User: The target is a TfoX N-terminal domain-containing protein from Acidobacteriota: MLELTPQQVRVVEKLVEHGFQVVAFPLYASRVGVCKGECAALLEPVPGGGMRVLGEAFFLVAGNPSVRVKRGGRQVFVWKKEEVPVTPERERALAEFALELSAHLLAHA

The starting binder is a nanobody: DVQLVESGGGLVQAGGSLRVSCAASGRTFSINVIGWFRQAPGKEREFVAAIFWNVDVTYYADSVKGRFTISRDSAKNTVYLQMNSLKPEDTAVYYCAAIVSPRNFGLRRPESYAYWGQGTQVTVSS

Predicted starting complex, target first:
């Protein structure tokens, strides 16, 4: 059971005000998920502070967390039997998502 | 649409305990957060506690932290507020409410909650 502090709640609220959506990923109990478009991340509390990204941002496949997998000479984002190619456009979307998210987390830390 | 029904309110002596329930029905898959608010006569509605519908994440108002516990039973689509060490200042109508939109996400802001129950009265006597 994760109990948020007032500072951590304000961070999440500000993210939503800037177009992020709060999402639940049931396999990640006690974690706040945020998404924008097809990109998402898990957040964790910072002791005595706000929130930070747990691990790295990830691409959503059919609305679910995906992993990068190499298929022959190409990479794909995979969730179960669903996959989509890793493209320059999707890489840029992930990078932009991660940068924007980090900027908000630092500004409210 | 989401329907919320509170129950379990009543009269209890100071220092006592009471559990109130919020049963959700309808399009419950759309719920992101269930929050509890309370309103005493002549006062503004105030935030008490919130829980995310699908993850074990909670938030409490400072005035109730350590005394109140919010929990859920996913099988029953029900959220509980266990109120311990009750004080006369806790006397109010307790409302549950639901956030269904990912946007306008303010856990403490009544405006972020699209659906509201009818309320249940909690009275704490000294």
């Amino acid at each position: 059971m994760l109990e948020l502090t007032p500072q951590q709640v304000r961070v999440v609220e500000k993210l939503v005000e800037h177009g992020f959506q709060v999402v639940a990923f049931p396999l990640y109990a006690s974690r706040v998920g945020v998404c924008k478009g097809e990109c998402a991340a898990l957040l964790e509390p910072v002791p005595g502070g706000g929130m930070r990204v747990l691990g790295e941002a990830f691409f959503l496949v059919a609305g679910n967390p995906s992993v990068r997998v190499k298929r022959g000479g190409r990479q794909v984002f995979v969730w179960k039997k669903e996959e989509v190619p890793v493209t320059p456009e999707r890489e840029r979307a992930l990078a932009e998502f991660a940068l924007e998210l980090s900027a908000h987390l630092l500004a409210h830390a | 649409d989401v329907q919320l029904v509170e129950s379990g309110g009543g009269l209890v002596q100071a220092g006592g305990s009471l559990r109130v329930s919020c049963a959700a029905s309808g399009r419950t898959f759309s719920i992101n957060v269930i929050g509890w608010f309370r309103q005493a006569p002549g006062k503004e509605r105030e935030f008490v506690a919130a829980i995310f519908w699908n993850v074990d994440v909670t938030y409490y108002a400072d005035s109730v932290k350590g005394r109140f516990t919010i929990s859920r039973d996913s099988a029953k689509n029900t959220v509980y507020l266990q109120m311990n060490s009750l004080k006369p200042e806790d006397t109010a109508v307790y409302y549950c409410a639901a956030i269904v939109s990912p946007r306008n996400f303010g856990l403490r802001r009544p405006e972020s909650y699209a659906y509201w129950g009818q309320g249940t009265q909690v009275t704490v006597s000294s």

How does it sit?

Reply: Numbering sequentially along each chain, the binder's CDR2 runs alongside the target's N-terminus, with backbone hydrogen bonds to Leu2 and Leu4. CDR3 lies against the target helix bearing Val9, Glu13 and Val16. All structures and outcomes here are computed, not measured.

User: The first candidate is Asp56Ser. The binder's Asp56 touches target Met1 and pairs backbones with Leu2. Predicted gain, loss or no change?

Reply: Loss. Serine keeps those contacts and binder Phe52 reaches target Val12, but CDR3 loses Val12, Gln21 and Val22. The cost seems indirect.

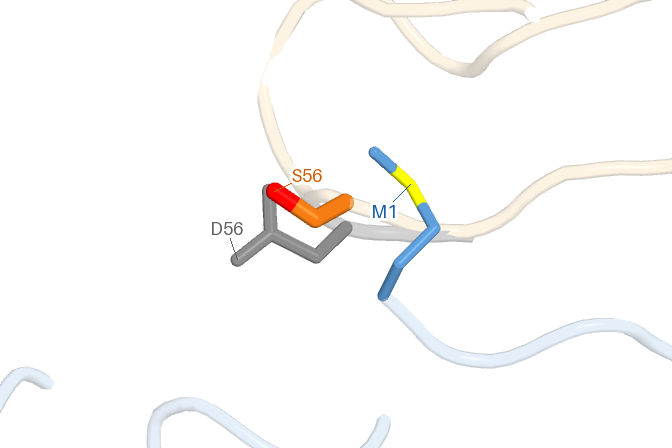
Asp56Ser beside target Met1, with the old side chain gray, the new one orange and target residues blue. In every panel, a dashed line is a polar contact in that particular model; some don't hold up in repeat predictions, and the text doesn't count them.

User: Phe52 rests against target Val22. How is predicted binding affected by Phe52Leu?

Reply: Very negatively. No reliable complex emerges. Leucine may be too small to replace the ring.

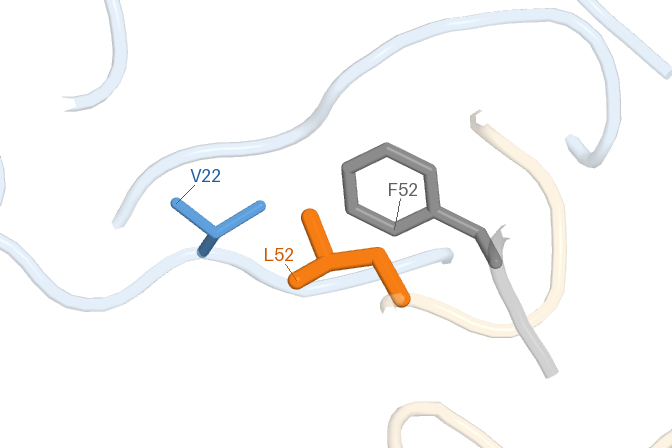
Phe52Leu with target Val22.

User: Tyr59 covers target Leu4, Thr5, Pro6 and Val9. Does Tyr59Phe tighten or loosen the modelled complex?

Reply: It loosens it greatly, leaving the placement uncertain. Only the hydroxyl is removed, so it appears important, though the contacts don't show why.

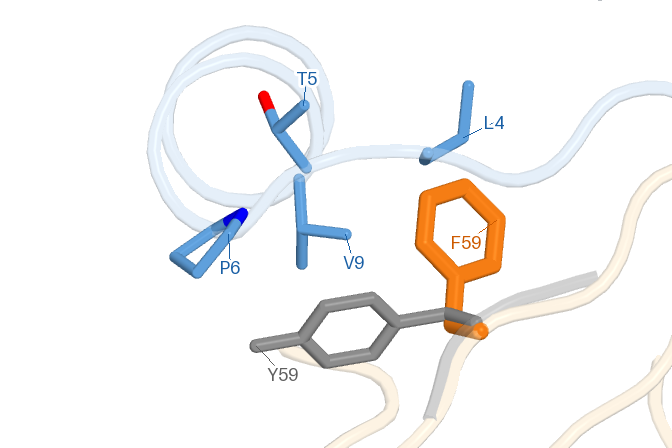
Tyr59Phe with target Leu4, Thr5, Pro6 and Val9.

User: Leu107 touches target Val9, and its backbone hydrogen-bonds to Glu13. How does Leu107Ile compare with the incumbent, the best design so far?

Reply: It is predicted to bind worse. Isoleucine keeps both interactions and leans on Glu13, but binder Pro102 loses Gln21, and Phe105 loses Val12 and Val22. Branching nearer the backbone may displace the loop.

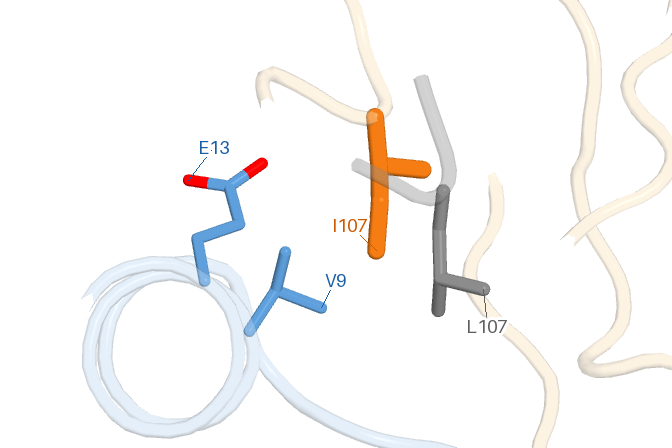
Leu107Ile with target Val9 and Glu13.

User: Back to Tyr59, over the target's Leu4-to-Val9 patch. Predicted gain, loss or no change from Tyr59Glu?

Reply: A large loss, with no dependable pose. A carboxylate probably suits this mostly nonpolar patch poorly, and neither replacement offers both ring and hydroxyl.

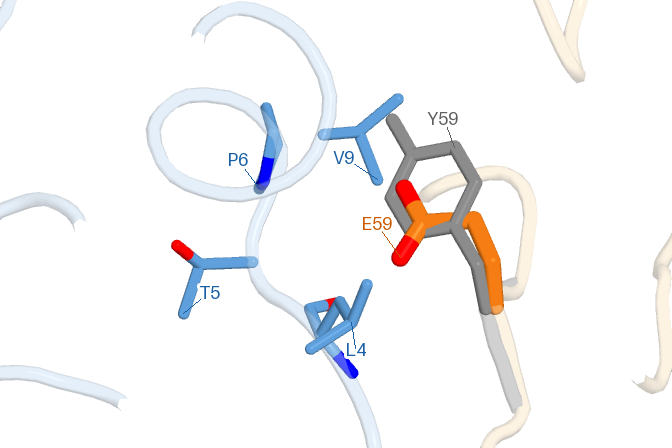
Tyr59Glu with target Leu4, Thr5, Pro6 and Val9.

User: Thr58 touches target Met1 and pairs backbones with Leu2 and Leu4. How does Thr58Ser affect predicted binding?

Reply: Negatively, although the contacts persist. Threonine's branched side chain may better support the extended backbone this pairing needs.

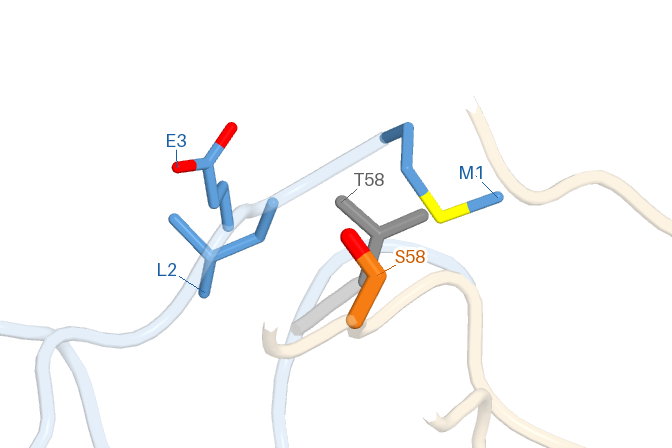
Thr58Ser with target Met1, Leu2 and Glu3.

User: Val55 sits against target Ala24. Does Val55Thr tighten or loosen the modelled complex?

Reply: It loosens it sharply, and the binder has no clear placement. The shapes are similar, so burying a hydroxyl is the likely problem.

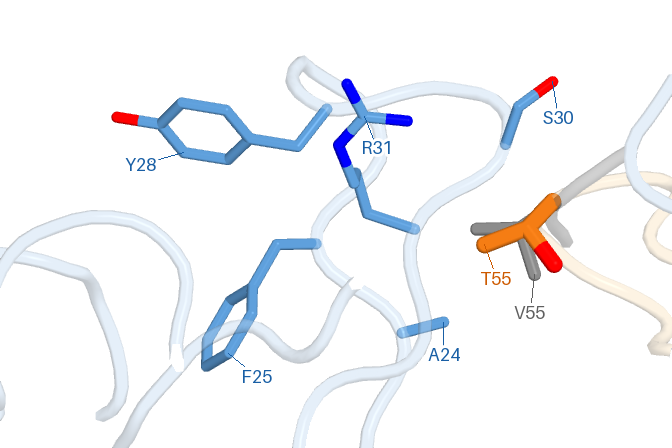
Val55Thr with target Ala24, Phe25, Tyr28, Ser30 and Arg31.

User: Arg109 only grazes target Glu17. How does Arg109Ile compare with the incumbent?

Reply: Predicted binding is far worse, without a credible pose. So faint a contact explains little, but arginine may supply charge attraction or support CDR3.

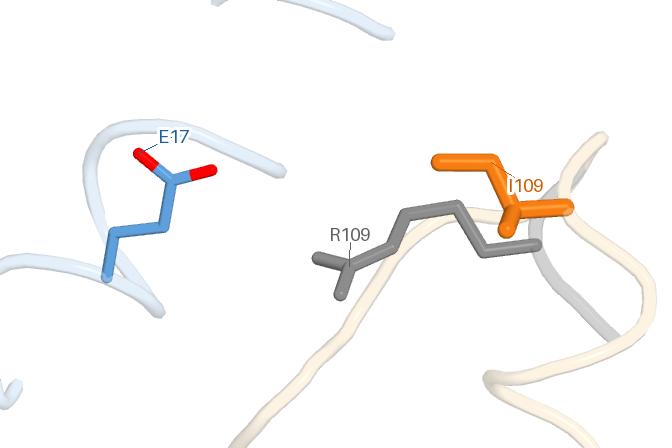
Arg109Ile with target Glu17.

User: Arg103 brushes target Val16. Predicted gain, loss or no change from Arg103Thr?

Reply: A large loss, with the complex unresolved. That light contact doesn't account for it; the loop's shape may depend on this residue.

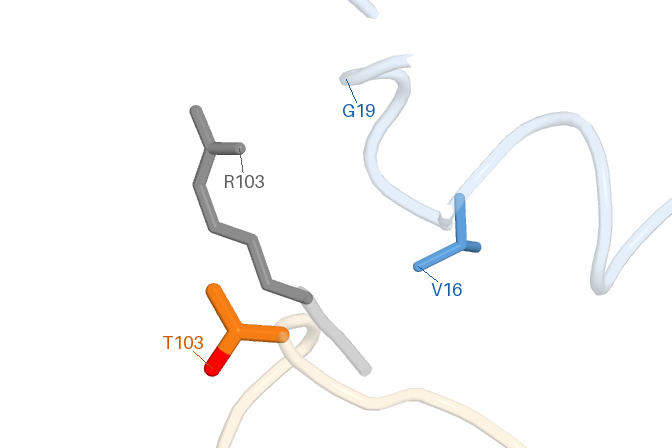
Arg103Thr with target Val16 and Gly19.

User: Val33, in CDR1, has no consistent target contact. How does Val33Ala affect predicted binding?

Reply: Positively, and this candidate becomes the incumbent. Alanine makes no steady contact either, but the pose shifts. Binder Phe52 gains Val12 and Val55 gains Val22 and Val23, while Val57 loses Leu2 and Val32, and Pro102 loses Gln21. Less bulk may let the loops settle differently.

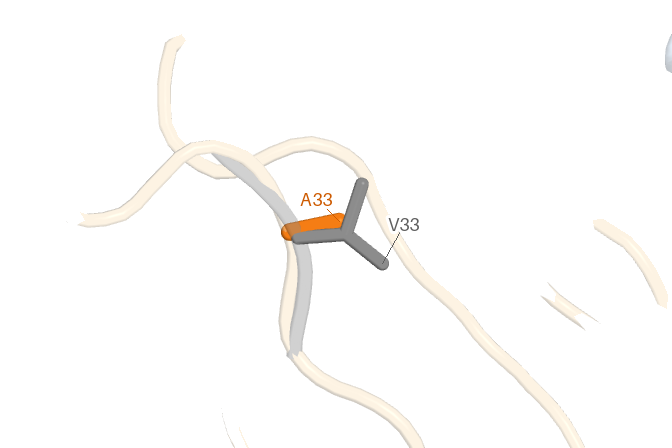
Val33Ala, with no target residue close enough to draw.

User: Thr58 still touches target Met1 and pairs with Leu2 and Leu4. Does Thr58Val tighten or loosen the modelled complex?

Reply: Neither, really, so threonine stays. Valine keeps those interactions and touches Glu3, while binder Arg109 forms a salt bridge with Glu17. Given serine's result, branching seems more important than the hydroxyl.

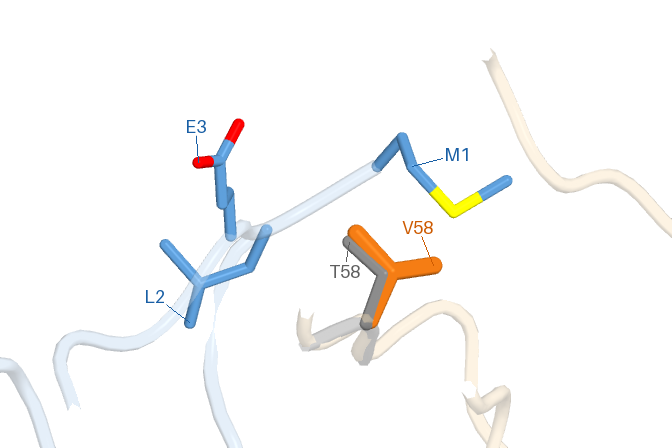
Thr58Val with target Met1, Leu2 and Glu3.

User: Val55 now meets target Val22, Val23 and Ala24. How does Val55Tyr compare with the incumbent?

Reply: It is predicted to bind far worse, with no trustworthy pose. The ring probably cannot fit so close to the target strand.

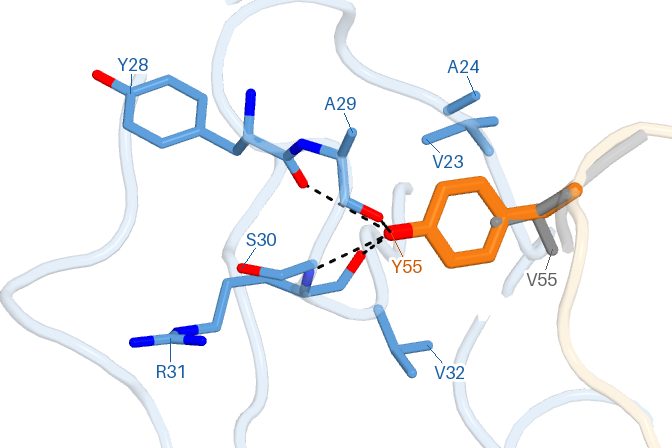
Val55Tyr with target Val23, Ala24 and the stretch from Tyr28 to Val32.

User: Pro102 now rests on target Val16. Predicted gain, loss or no change from Pro102Asp?

Reply: A large loss. Aspartate holds no steady contact, binder Val55 loses Val23, and Phe105 loses Glu17. Proline likely provides both loop rigidity and a nonpolar face.

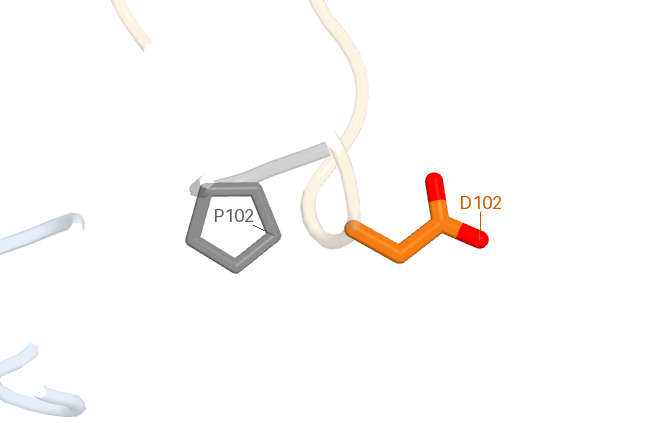
Pro102Asp, with no target residue close enough to draw.

User: Asn32, in CDR1, makes no lasting target contact. How does Asn32Ile affect predicted binding?

Reply: Positively, so it joins Val33Ala in the incumbent. Isoleucine also stays off the target, and binder Phe105 no longer rests against Glu17. The contacts don't explain the gain; better packing within the binder is one possibility.

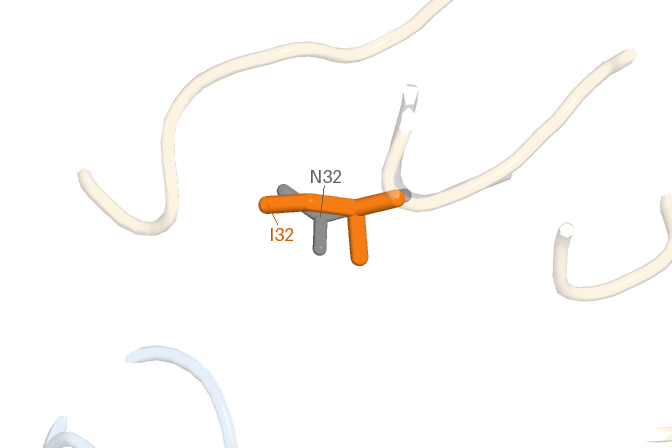
Asn32Ile, with no target residue close enough to draw.

User: Here Thr58 keeps its earlier contacts, and its hydroxyl hydrogen-bonds to target Leu2's backbone. Does Thr58Val tighten or loosen this modelled complex?

Reply: Neither; it is essentially unchanged, and threonine stays. Valine retains Met1 and the backbone pairing, and its added contact with Glu3 may offset the missing hydroxyl bond.

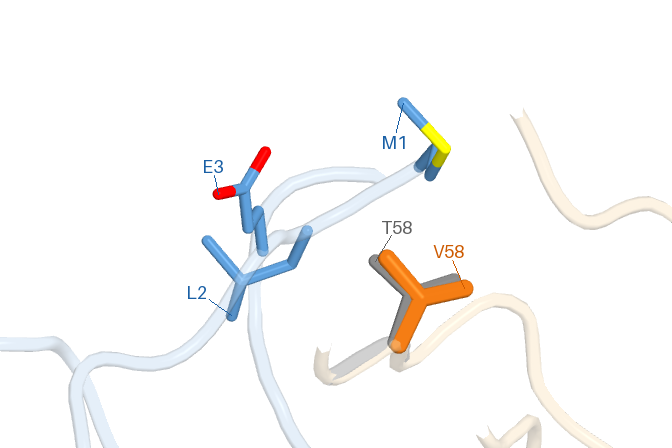
Thr58Val with target Met1, Leu2 and Glu3.

User: Val55 still lies against target Val22, Val23 and Ala24. How does Val55Ala compare with the incumbent?

Reply: It is predicted to bind better and is carried forward. Alanine keeps those contacts, and binder Asn54 gains a backbone hydrogen bond with Ala24. A small nonpolar residue probably lets the backbones approach, without threonine's polarity or tyrosine's bulk.

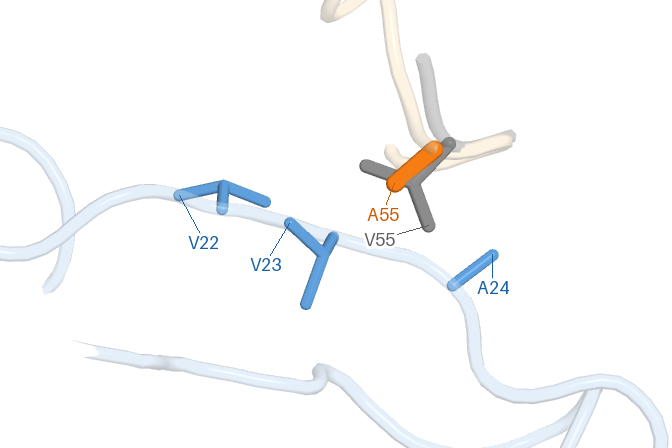
Val55Ala with target Val22, Val23 and Ala24.

User: Leu107 still touches target Val9 and bonds to Glu13. Predicted gain, loss or no change from Leu107Glu?

Reply: A large loss, with no convincing complex. Glutamate likely pairs poorly with Val9 and repels Glu13. With isoleucine also worse, both shape and nonpolar character seem to count.

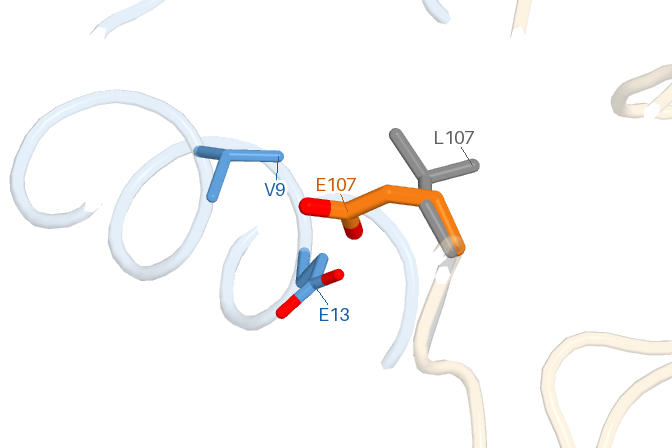
Leu107Glu with target Val9 and Glu13.

User: Thr58 remains against target Met1, bonded to Leu2 and Leu4. How does Thr58Asp affect predicted binding?

Reply: Very negatively. Aspartate touches Met1, but the hydrogen bonds disappear. Binder Asp56 loses Met1, Tyr59 loses Thr5, and Arg108 moves away from the like-charged Arg10. Aspartate is a poor strand former and may be repelled by target Glu3.

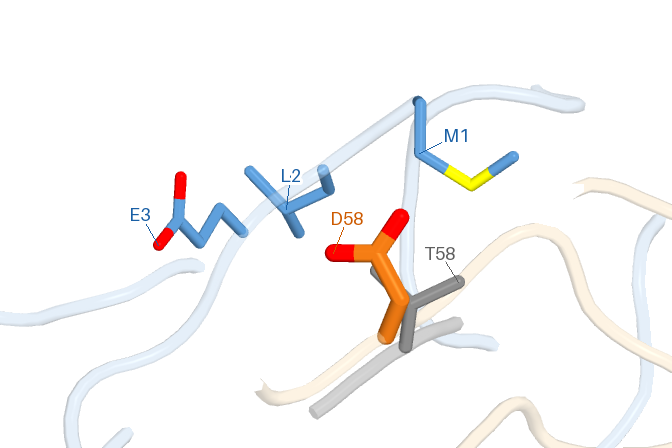
Thr58Asp with target Met1, Leu2 and Glu3.

User: Which design is best overall?

Reply: The one carrying Asn32Ile, Val33Ala and Val55Ala. It is predicted to bind far better than the start, with a confidently modelled interface.

Its sequence is: DVQLVESGGGLVQAGGSLRVSCAASGRTFSIIAIGWFRQAPGKEREFVAAIFWNADVTYYADSVKGRFTISRDSAKNTVYLQMNSLKPEDTAVYYCAAIVSPRNFGLRRPESYAYWGQGTQVTVSS

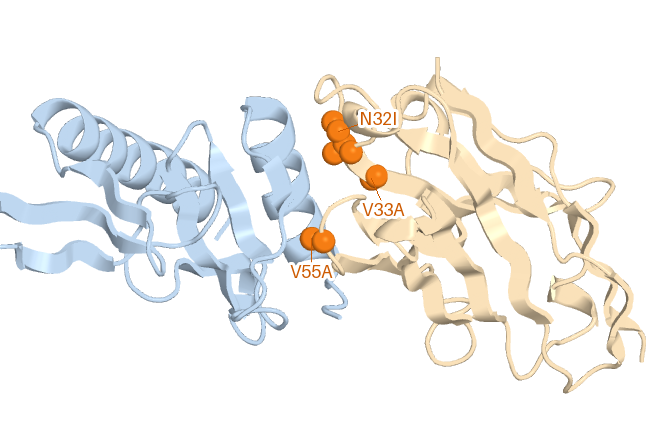
The final complex, with the target pale blue, the binder pale orange and the substituted side chains as orange spheres.

User: What does this target want from a binder?

Reply: The predictions favor a CDR2 that pairs backbones with the target's Leu2, Leu4 and Ala24. On the binder, that goes with Asp56, a branched, uncharged threonine or valine at 58, and a small nonpolar residue at 55. Phe52 covers target Val12 and Val22, and Tyr59, hydroxyl included, covers the patch from Leu4 to Val9.

Along the target helix, they favor the binder's Pro102 against Val16 and Leu107 against Val9, with CDR3 backbone bonds to Glu13 and Glu17. Phe105 also lies here but is untested. Arg103 and Arg109 are worth keeping despite their light contacts, and Ile32 and Ala33 seem to help indirectly.

The predictions argue against acidic residues at binder positions 58, 59, 102 and 107, and against bulk or polarity at 55. Even conservative substitutions at 52, 59 and 107 weaken the modelled binding.